# Editing a nanobody against a bacterial cupin domain

A surface that mixes aromatic rings with acidic side chains sets a binder two tasks. It must cover greasy patches closely, and it must give nearby charges and polar groups partners to replace the water it displaces. The target here, a bacterial cupin type-2 domain-containing protein, offered such a surface to a 113-residue nanobody.

Target sequence: MSDSNWKVFVVDALRSQLDGAPVEYQEFLKVLALSCGIYHLAAGSTDMQSPHDEDEVYHVLSGRARMRLGDEERDVTPGTLLYVGATTDHSFFEIEEDMTLLVFFTGTAG

Starting nanobody: QVQLVESGGGLVQPGRSLRLSCAASGYTFSIVLGAWYRQAPGKQRELVASIFRGGATYYADSVKGRFTISRDNGKNTVYLQMNSLKPEDTAVYYCNVNSKGYWGQGTQVTVSS

Structure prediction before any mutation:
Amino acid sequence: MSDSNWKVFVVDALRSQLDGAPVEYQEFLKVLALSCGIYHLAAGSTDMQSPHDEDEVYHVLSGRARMRLGDEERDVTPGTLLYVGATTDHSFFEIEEDMTLLVFFTGTAG
Amino acid sequence: QVQLVESGGGLVQPGRSLRLSCAASGYTFSIVLGAWYRQAPGKQRELVASIFRGGATYYADSVKGRFTISRDNGKNTVYLQMNSLKPEDTAVYYCNVNSKGYWGQGTQVTVSS
């Protein structure tokens, strides 16, 4: 199939492609300016992240946890959207229910 | 175009070690997840090990304590150190970074006396 300028994704189909590992990430779209993935964090797991060069947006689809954002903390629940600027420390913690999220990264222009 | 190139496989005797390498070229975003899968003849491809950008690792029960996944934070490279190899580890090994949408040719590991 030739590459097209548009694609359609269904979240339930994306969820079904996960292996069931306690912590898992699957990129489902990559273009020059944007990378998109689905992220899974089982209850009780540890989300260890490092600062990175991309701005990112999280969209919480299911689950319940807290999120550390720089020096602050927030409760996160389904429907939460989070913008995190490049190089900002962030992580999910106190994951009480299995979390599934969409993650969107900007391109690294250099 | 993303290309994955696995290397380091070979024919070895039981109890020996191999180190697999995976180079991902054409990938310009941060690697969130690096992983190794394997597929033996007549079997489904299975997850062997994975590593997240923060260092958390996960292993299949069949390889815990024998295999170690690692990554080069400054490069798009993922490694699998395989110690104490068994005939059951015989398979084609595939690496993966972030997406199951692209696979390399894999590297054959054969453990036989």
């Amino acid at each position: 199939m030739s590459d097209s300028n548009w694609k359609v994704f269904v979240v339930d189909a994306l969820r079904s492609q996960l292996d069931g590992a306690p912590v898992e990430y699957q990129e489902f779209l990559k273009v020059l300016a944007l990378s998109c993935g689905i992220y899974h964090l089982a209850a009780g797991s540890t989300d260890m992240q490092s600062p990175h060069d991309e701005d990112e947006v999280y969209h919480v689809l299911s689950g319940r946890a807290r999120m550390r954002l720089g020096d602050e903390e927030r409760d996160v629940t389904p429907g939460t959207l989070l913008y995190v600027g490049a190089t900002t420390d962030h992580s999910f913690f106190e994951i009480e229910e299995d979390m599934t999220l969409l993650v969107f990264f900007t391109g690294t222009a250099g | 175009q993303v290309q994955l190139v696995e290397s380091g496989g070979g024919l070895v005797q039981p109890g020996r070690s191999l180190r697999l390498s995976c180079a991902a070229s054409g990938y310009t975003f941060s690697i969130v997840l690096g992983a190794w899968y394997r597929q033996a003849p007549g079997k489904q491809r299975e997850l062997v090990a994975s590593i997240f950008r923060g260092g958390a690792t996960y292993y299949a029960d069949s390889v815990k304590g024998r295999f170690t996944i690692s990554r080069d934070n400054g490069k798009n490279t993922v490694y699998l150190q395989m110690n104490s190899l068994k005939p059951e580890d015989t398979a084609v090994y595939y690496c993966n970074v972030n997406s199951k949408g692209y696979w390399g040719q894999g590297t054959q590991v054969t453990v036989s006396s």

All structures and binding outcomes here were computed, and none was measured in an experiment. Residues are numbered sequentially along each chain, not by an antibody scheme. Edits always refer to the nanobody, whose three binding loops are CDR1, CDR2 and CDR3. Each candidate was built on, and compared with, the best design so far, called the template.

## Phenylalanine 29 to tyrosine, serine 99 to leucine, tyrosine 102 to arginine

When introduced together, these edits were predicted to impair binding. In CDR1, Phe29 had rested against the target's Lys30, Leu34 and nearby residues. In CDR3, Ser99 had hydrogen-bonded to the backbone of target Glu27, which a leucine side chain cannot do, while Tyr102 had no lasting contact. The candidate could not be placed reliably, leaving the cause uncertain.

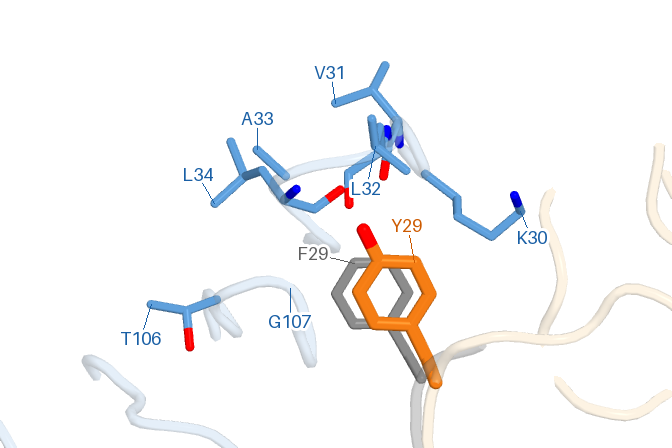
Phenylalanine 29 to tyrosine, overlaid on the template's pose near target Lys30 and Leu34, with the old side chain gray, the new one orange and target residues blue. Only one of the repeated predictions is pictured each time, with dashes for its possible hydrogen bonds; the text goes by what most predictions agree on, which may be fewer bonds.

## Phenylalanine 29 to aspartate, valine 32 to proline, arginine 53 to serine, asparagine 98 to leucine

The expected effect on affinity was detrimental, and no dependable pose emerged. Val32 had covered target Tyr25 and Phe105, Asn98 had touched Tyr25, and Arg53 in CDR2 had formed a salt bridge with target Glu56. Removing that charge and the Phe29 ring together may have cost too much.

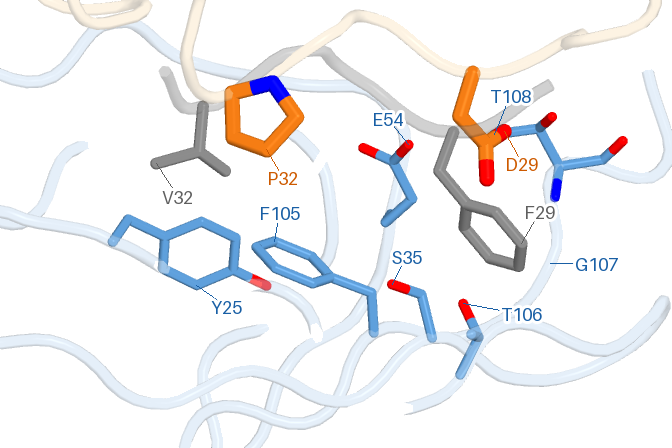
Phenylalanine 29 to aspartate and valine 32 to proline, overlaid on the template's pose near target Tyr25 and Phe105.

## Leucine 33 to phenylalanine

The binder bearing this CDR1 edit far outperformed the template in the prediction. Leu33 had reached only target Tyr25, whereas phenylalanine lay along Val23, Glu24 and Tyr25. Its broad, flat ring probably suited this strand better. Nearby, binder Ser50 gained a hydrogen bond to the Val23 backbone, although some packing elsewhere was lost. This candidate became the template.

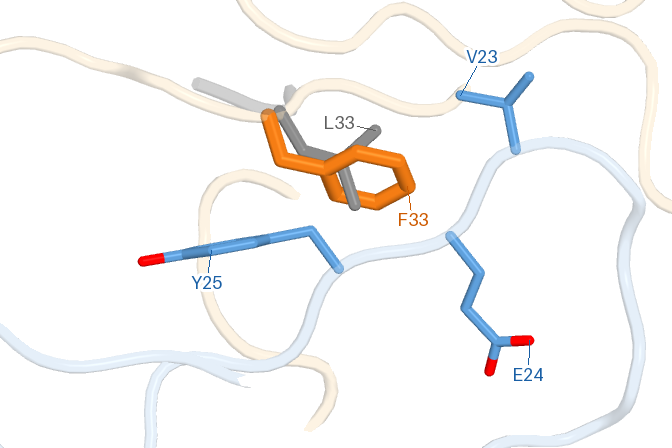
Leucine 33 to phenylalanine beside target Val23, Glu24 and Tyr25.

## Asparagine 98 to leucine

Per the model, this edit probably impaired recognition. The backbone hydrogen bond to target Glu27 survived, since it needs no particular side chain, but the packing against Glu27 disappeared. Polar asparagine may have been the better neighbour for that acidic residue.

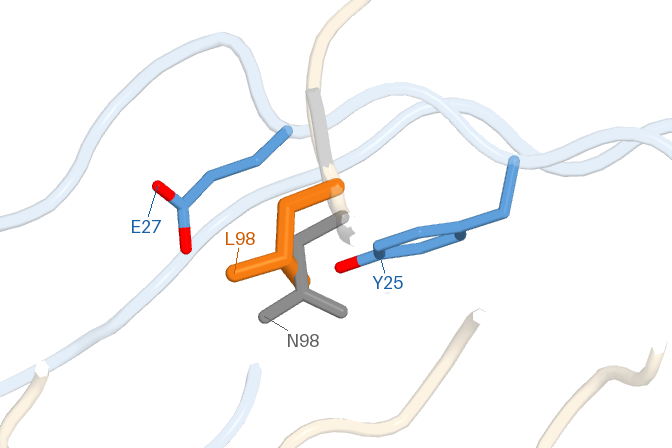
Asparagine 98 to leucine near target Tyr25 and Glu27.

## Arginine 53 to tryptophan

This variant was predicted to be a much weaker binder. Arg53 had formed salt bridges with target Glu54 and Glu56, hydrogen-bonded to Gln49 and His52, and leaned on Phe105. Tryptophan held no stable contact. The acidic patch probably needed the positive charge that arginine delivers on a long, flexible arm.

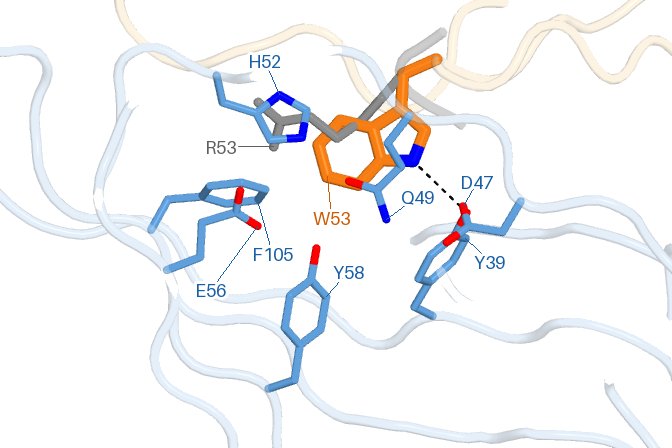
Arginine 53 to tryptophan near target Gln49, His52, Glu56 and Phe105.

## Valine 32 to isoleucine, phenylalanine 33 to leucine, glycine 101 to asparagine

These edits greatly impaired predicted binding. Ile32 kept valine's partners, and position 101 stayed free of steady contacts. Leu33, however, retreated to target Tyr25 alone, and binder Ser50 lost its bond to Val23. Undoing the earlier gain was the likeliest cause, though the other edits may have contributed.

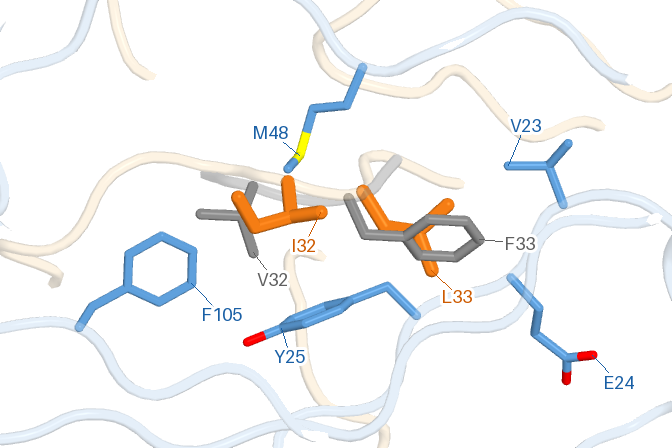
Valine 32 to isoleucine and phenylalanine 33 to leucine near target Val23, Tyr25 and Phe105.

## Tyrosine 27 to arginine, tyrosine 58 to phenylalanine, glycine 101 to arginine

The computed effect on affinity was beneficial. Arg27 gave up tyrosine's contact with target Lys30, Phe58 stayed on Pro22 and Val23, and Arg101 only grazed Glu27. These contacts did not explain the gain, though added positive charge may have suited the acidic surface. All three edits entered the template.

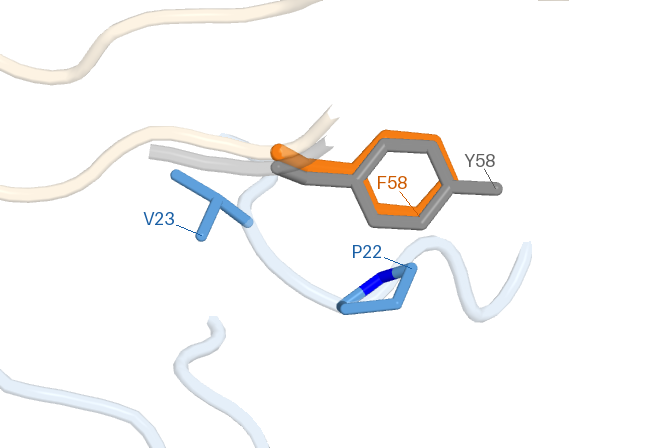
Tyrosine 58 to phenylalanine against target Pro22 and Val23.

## Threonine 57 to asparagine

The binder bearing this CDR2 edit was predicted to perform like the template. Threonine had only brushed target Val23, while asparagine hydrogen-bonded to Tyr39 and touched Leu41. The pose shifted, however, and binder Ser30 and Ser50 lost their bonds to target Glu54 and Val23. Gains and losses apparently cancelled, and the template was kept.

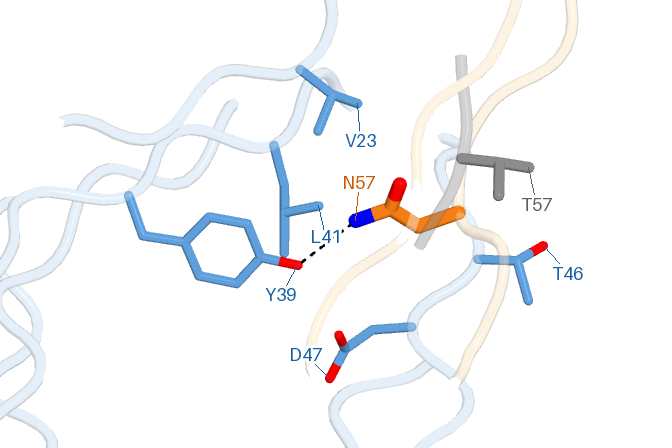
Threonine 57 to asparagine near target Val23, Tyr39 and Leu41.

## Phenylalanine 52 to tyrosine, glycine 55 to leucine, alanine 56 to serine, asparagine 98 to arginine

According to the model, this set probably impaired recognition severely, with no trustworthy pose. Phe52 had lain against target Tyr25 and Tyr39, Ala56 against Val23 and Asp47, and Asn98 against Glu27. Gly55 had skimmed the target's Thr46 to Gln49 loop, where leucine may have lacked room, but no edit could be singled out.

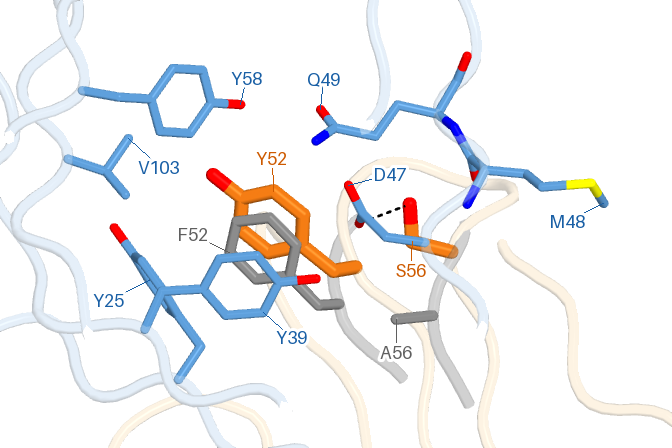
Phenylalanine 52 to tyrosine and alanine 56 to serine near target Tyr25, Tyr39 and Asp47.

## Phenylalanine 29 to leucine, phenylalanine 52 to tryptophan, arginine 53 to glycine, serine 99 to tryptophan

This candidate was computed to be a far weaker binder, and its placement was unresolved. Glycine could not supply the salt bridges of Arg53, and the edits also replaced side chains touching target Lys30, Tyr39 and Gln26. The losses may have compounded.

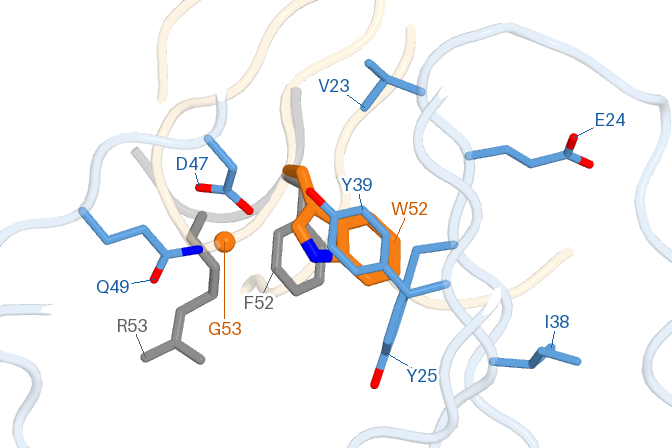
Phenylalanine 52 to tryptophan and arginine 53 to glycine, overlaid on the template's pose near target Tyr25, Tyr39 and Gln49.

## Phenylalanine 29 to leucine, serine 30 to lysine, phenylalanine 52 to leucine, arginine 53 to tryptophan

Introduced together, these edits sharply reduced predicted binding. In a shifted pose, Leu29 left target Lys30, and Leu52 traded Tyr25 for Val23. Trp53 now packed widely among the target's aromatic residues, and the binder's new Lys30 paired with Glu54. Yet the salt bridge to Glu56 was gone, suggesting that extra packing could not replace arginine's charge.

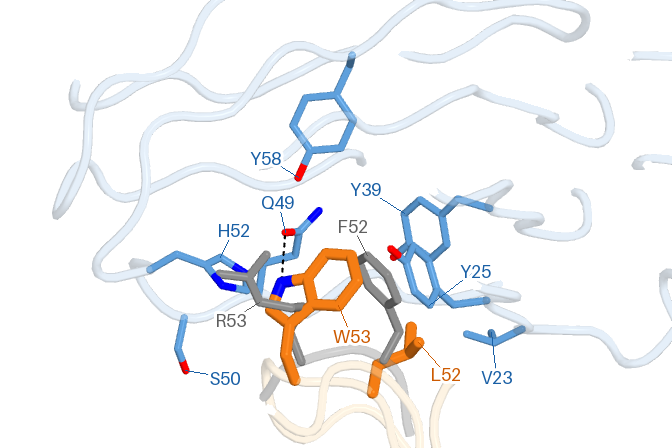
Arginine 53 to tryptophan and phenylalanine 52 to leucine near target Tyr25, Tyr39, Gln49 and His52.

## Valine 32 to isoleucine, phenylalanine 33 to asparagine, phenylalanine 58 to tyrosine, lysine 100 to aspartate

The expected effect on affinity was strongly detrimental, and no reliable pose was found. Lys100 in CDR3 had formed salt bridges with target Asp19 and Glu24, which aspartate would tend to repel. Asn33 also removed the ring covering Glu24 and Tyr25. Either change could have outweighed the two conservative edits.

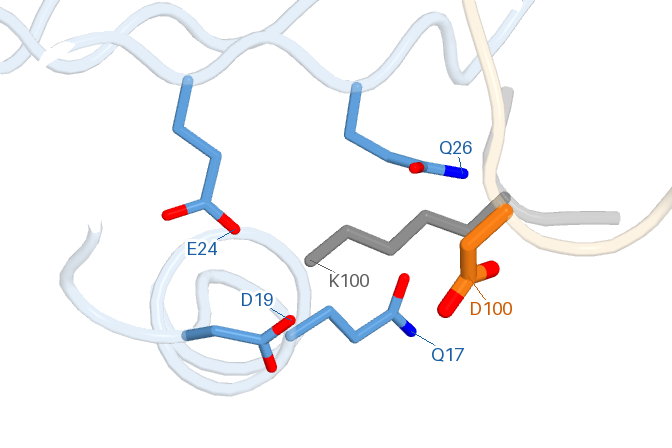
Lysine 100 to aspartate, overlaid on the template's pose near target Asp19, Glu24 and Gln26.

## Phenylalanine 29 to aspartate, arginine 53 to threonine, glycine 54 to valine, lysine 100 to histidine

The binder bearing these edits underperformed the template in the model. The pose moved, Asp29 and His100 held no steady contacts, and Thr53 kept only target Phe105. Val54 gained packing on target Ser50 and His52, but this probably could not repay the salt bridges lost at positions 53 and 100.

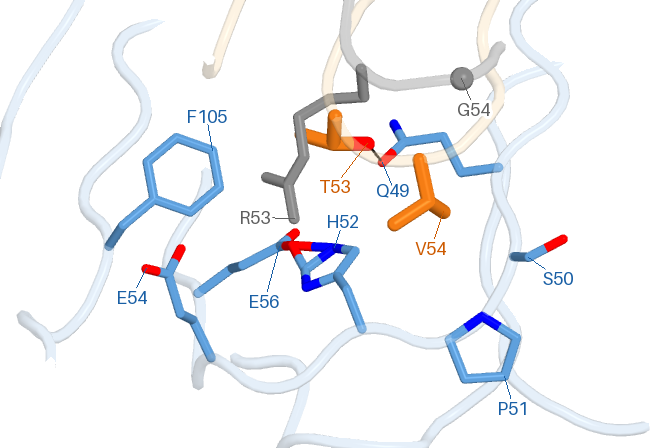
Arginine 53 to threonine and glycine 54 to valine near target Ser50, His52, Glu56 and Phe105.

## Phenylalanine 52 to tryptophan

Per the model, this edit probably weakened recognition greatly. Tryptophan kept target Tyr25 and Tyr39 and even added a hydrogen bond to Tyr39, while binder Ala56 lost touch with Asp47. The contacts hardly explained so large a drop, though the double ring may have crowded CDR2.

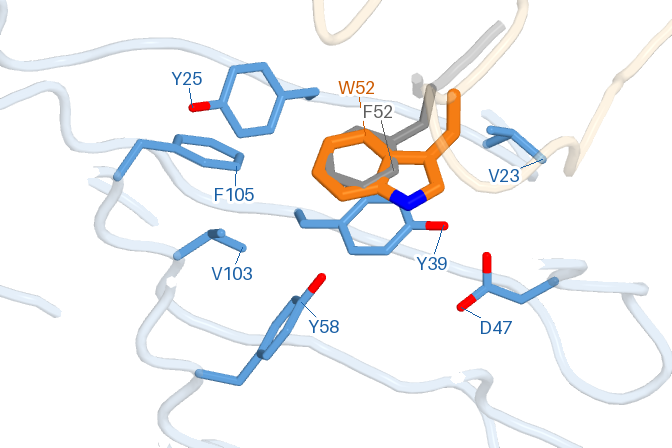
Phenylalanine 52 to tryptophan near target Tyr25, Tyr39 and Asp47.

## Asparagine 98 to threonine, serine 99 to aspartate, arginine 101 to lysine

This CDR3 variant was a much weaker binder in the prediction. Thr98 kept the backbone bond to target Glu27 but not the packing, and Lys101 made no lasting contact. Asp99 lost serine's hydrogen bond to Gln26 and sat near Glu27, possibly repelling it. Binder Lys100 also lost its backbone bond to Gln26.

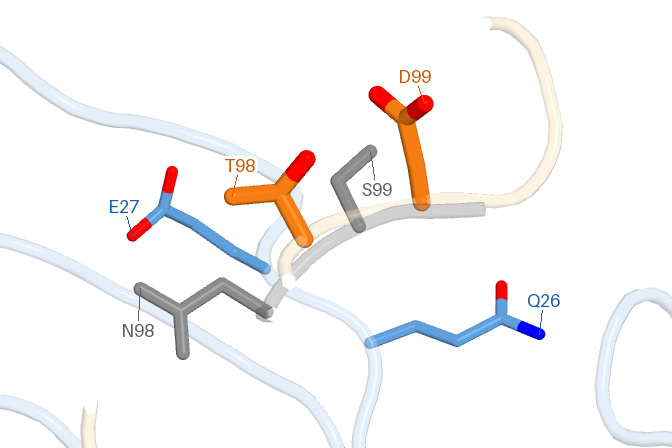
Asparagine 98 to threonine and serine 99 to aspartate beside target Gln26 and Glu27.

## Serine 30 to leucine, phenylalanine 52 to tyrosine, threonine 57 to asparagine, phenylalanine 58 to tyrosine

Together, these edits improved predicted binding. In a shifted pose, Tyr52 kept its packing on target Tyr25 and Tyr39, reached Gln49 and hydrogen-bonded to the target's Tyr58. Asn57 bonded to Tyr39 and touched Val23, while the binder's own Tyr58 stayed on Pro22 and Val23. Leu30 gave up serine's bond to Glu54, and Arg53 gained a backbone bond to target Ser50.

Asn57 alone had been neutral, so the benefit apparently required one or more of the other edits. All four entered the template.

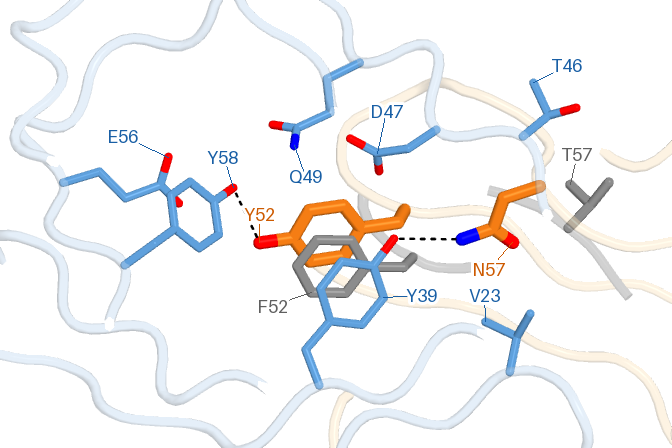
Phenylalanine 52 to tyrosine and threonine 57 to asparagine near target Val23, Tyr39, Gln49 and Tyr58.

## Valine 32 to isoleucine, tyrosine 52 to aspartate, asparagine 57 to glycine

The computed effect on affinity was highly detrimental, and the binder's position was uncertain. Asp52 put a charge where a ring had met target Tyr25 and Tyr39, and Gly57 removed the amide that bonded to Tyr39. These changes probably mattered more than slightly enlarging Val32.

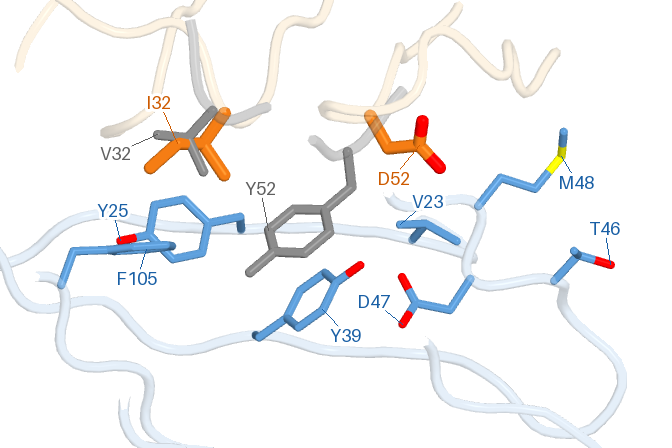
Tyrosine 52 to aspartate and valine 32 to isoleucine near target Tyr25, Tyr39 and Phe105.

## Leucine 30 to glycine, tyrosine 52 to arginine, asparagine 57 to aspartate

This binder was predicted to fall far short of the template and had no credible pose. Leu30 had made only glancing contacts, so placing charges at positions 52 and 57, beside target Tyr39, seemed the likelier cause.

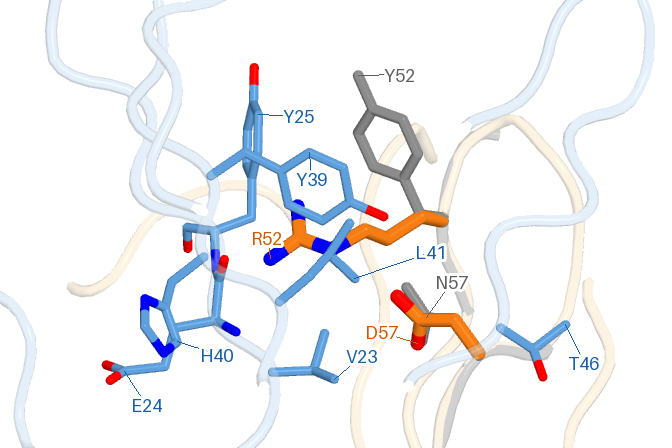
Tyrosine 52 to arginine and asparagine 57 to aspartate, overlaid on the template's pose near target Val23, Tyr25 and Tyr39.

## Leucine 30 to serine, phenylalanine 33 to leucine, tyrosine 52 to phenylalanine, asparagine 57 to threonine

By the model's account, these reversions probably impaired recognition heavily. The pose shifted and Ser30 regained target Glu54, but positions 52 and 57 lost their hydrogen bonds to the target's tyrosines, and Arg53 lost its salt bridge to Glu54. Leu33 still spanned Val23 to Tyr25, so reach alone apparently did not capture the value of phenylalanine.

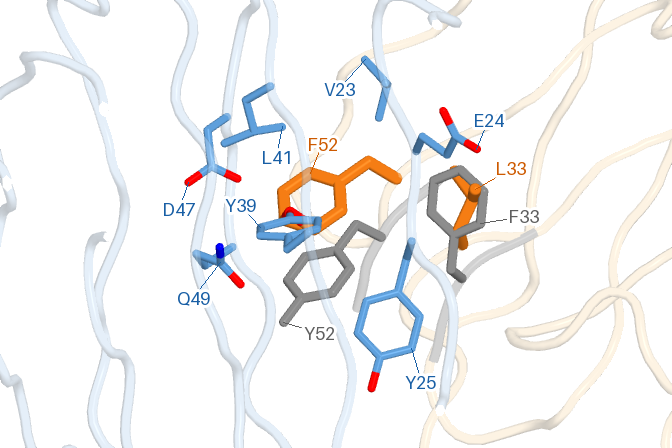
Tyrosine 52 to phenylalanine and phenylalanine 33 to leucine near target Val23, Tyr25 and Tyr39.

## What the predictions favored

The best design was the last template, which differed from the start by Arg27, Leu30, Phe33, Tyr52, Asn57 and Arg101. It was predicted to bind far better than the starting nanobody, with moderate confidence in its interface.

Final nanobody: QVQLVESGGGLVQPGRSLRLSCAASGRTFLIVFGAWYRQAPGKQRELVASIYRGGANYYADSVKGRFTISRDNGKNTVYLQMNSLKPEDTAVYYCNVNSKRYWGQGTQVTVSS

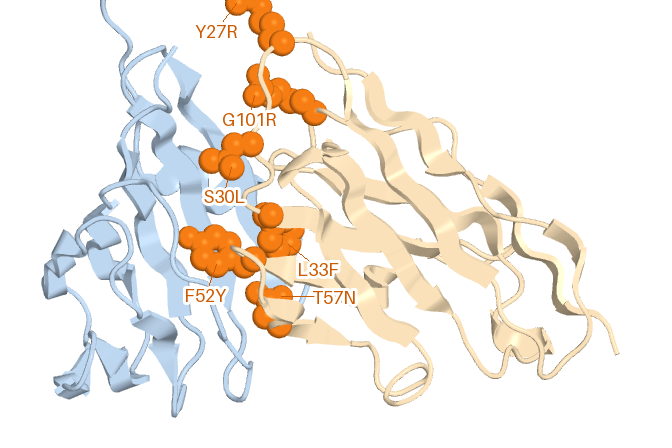
The final complex, with the target pale blue, the nanobody pale orange and side chains that differ from the start as orange spheres.

The predictions favored covering the target's Pro22 to Tyr25 stretch with nonpolar surface from binder Val32, Phe33 and an aromatic ring at position 58. Phe33 was the only edit shown to help on its own. Beside target Tyr39, they favored a single ring at position 52, ideally tyrosine accompanied by Asn57.

Around this core, the favored binder met acids with bases: Arg53 for target Glu54 and Glu56, and Lys100 for Asp19 and Glu24. Small, neutral, polar residues at positions 98 and 99 suited target Gln26 and Glu27.

The changes to avoid were tryptophan at 52 or 53, leucine at 98 and loss of the ring at 33. On the less direct evidence of combined edits, the predictions also disfavored charges at 52 or 57 and acidic side chains at 99 or 100.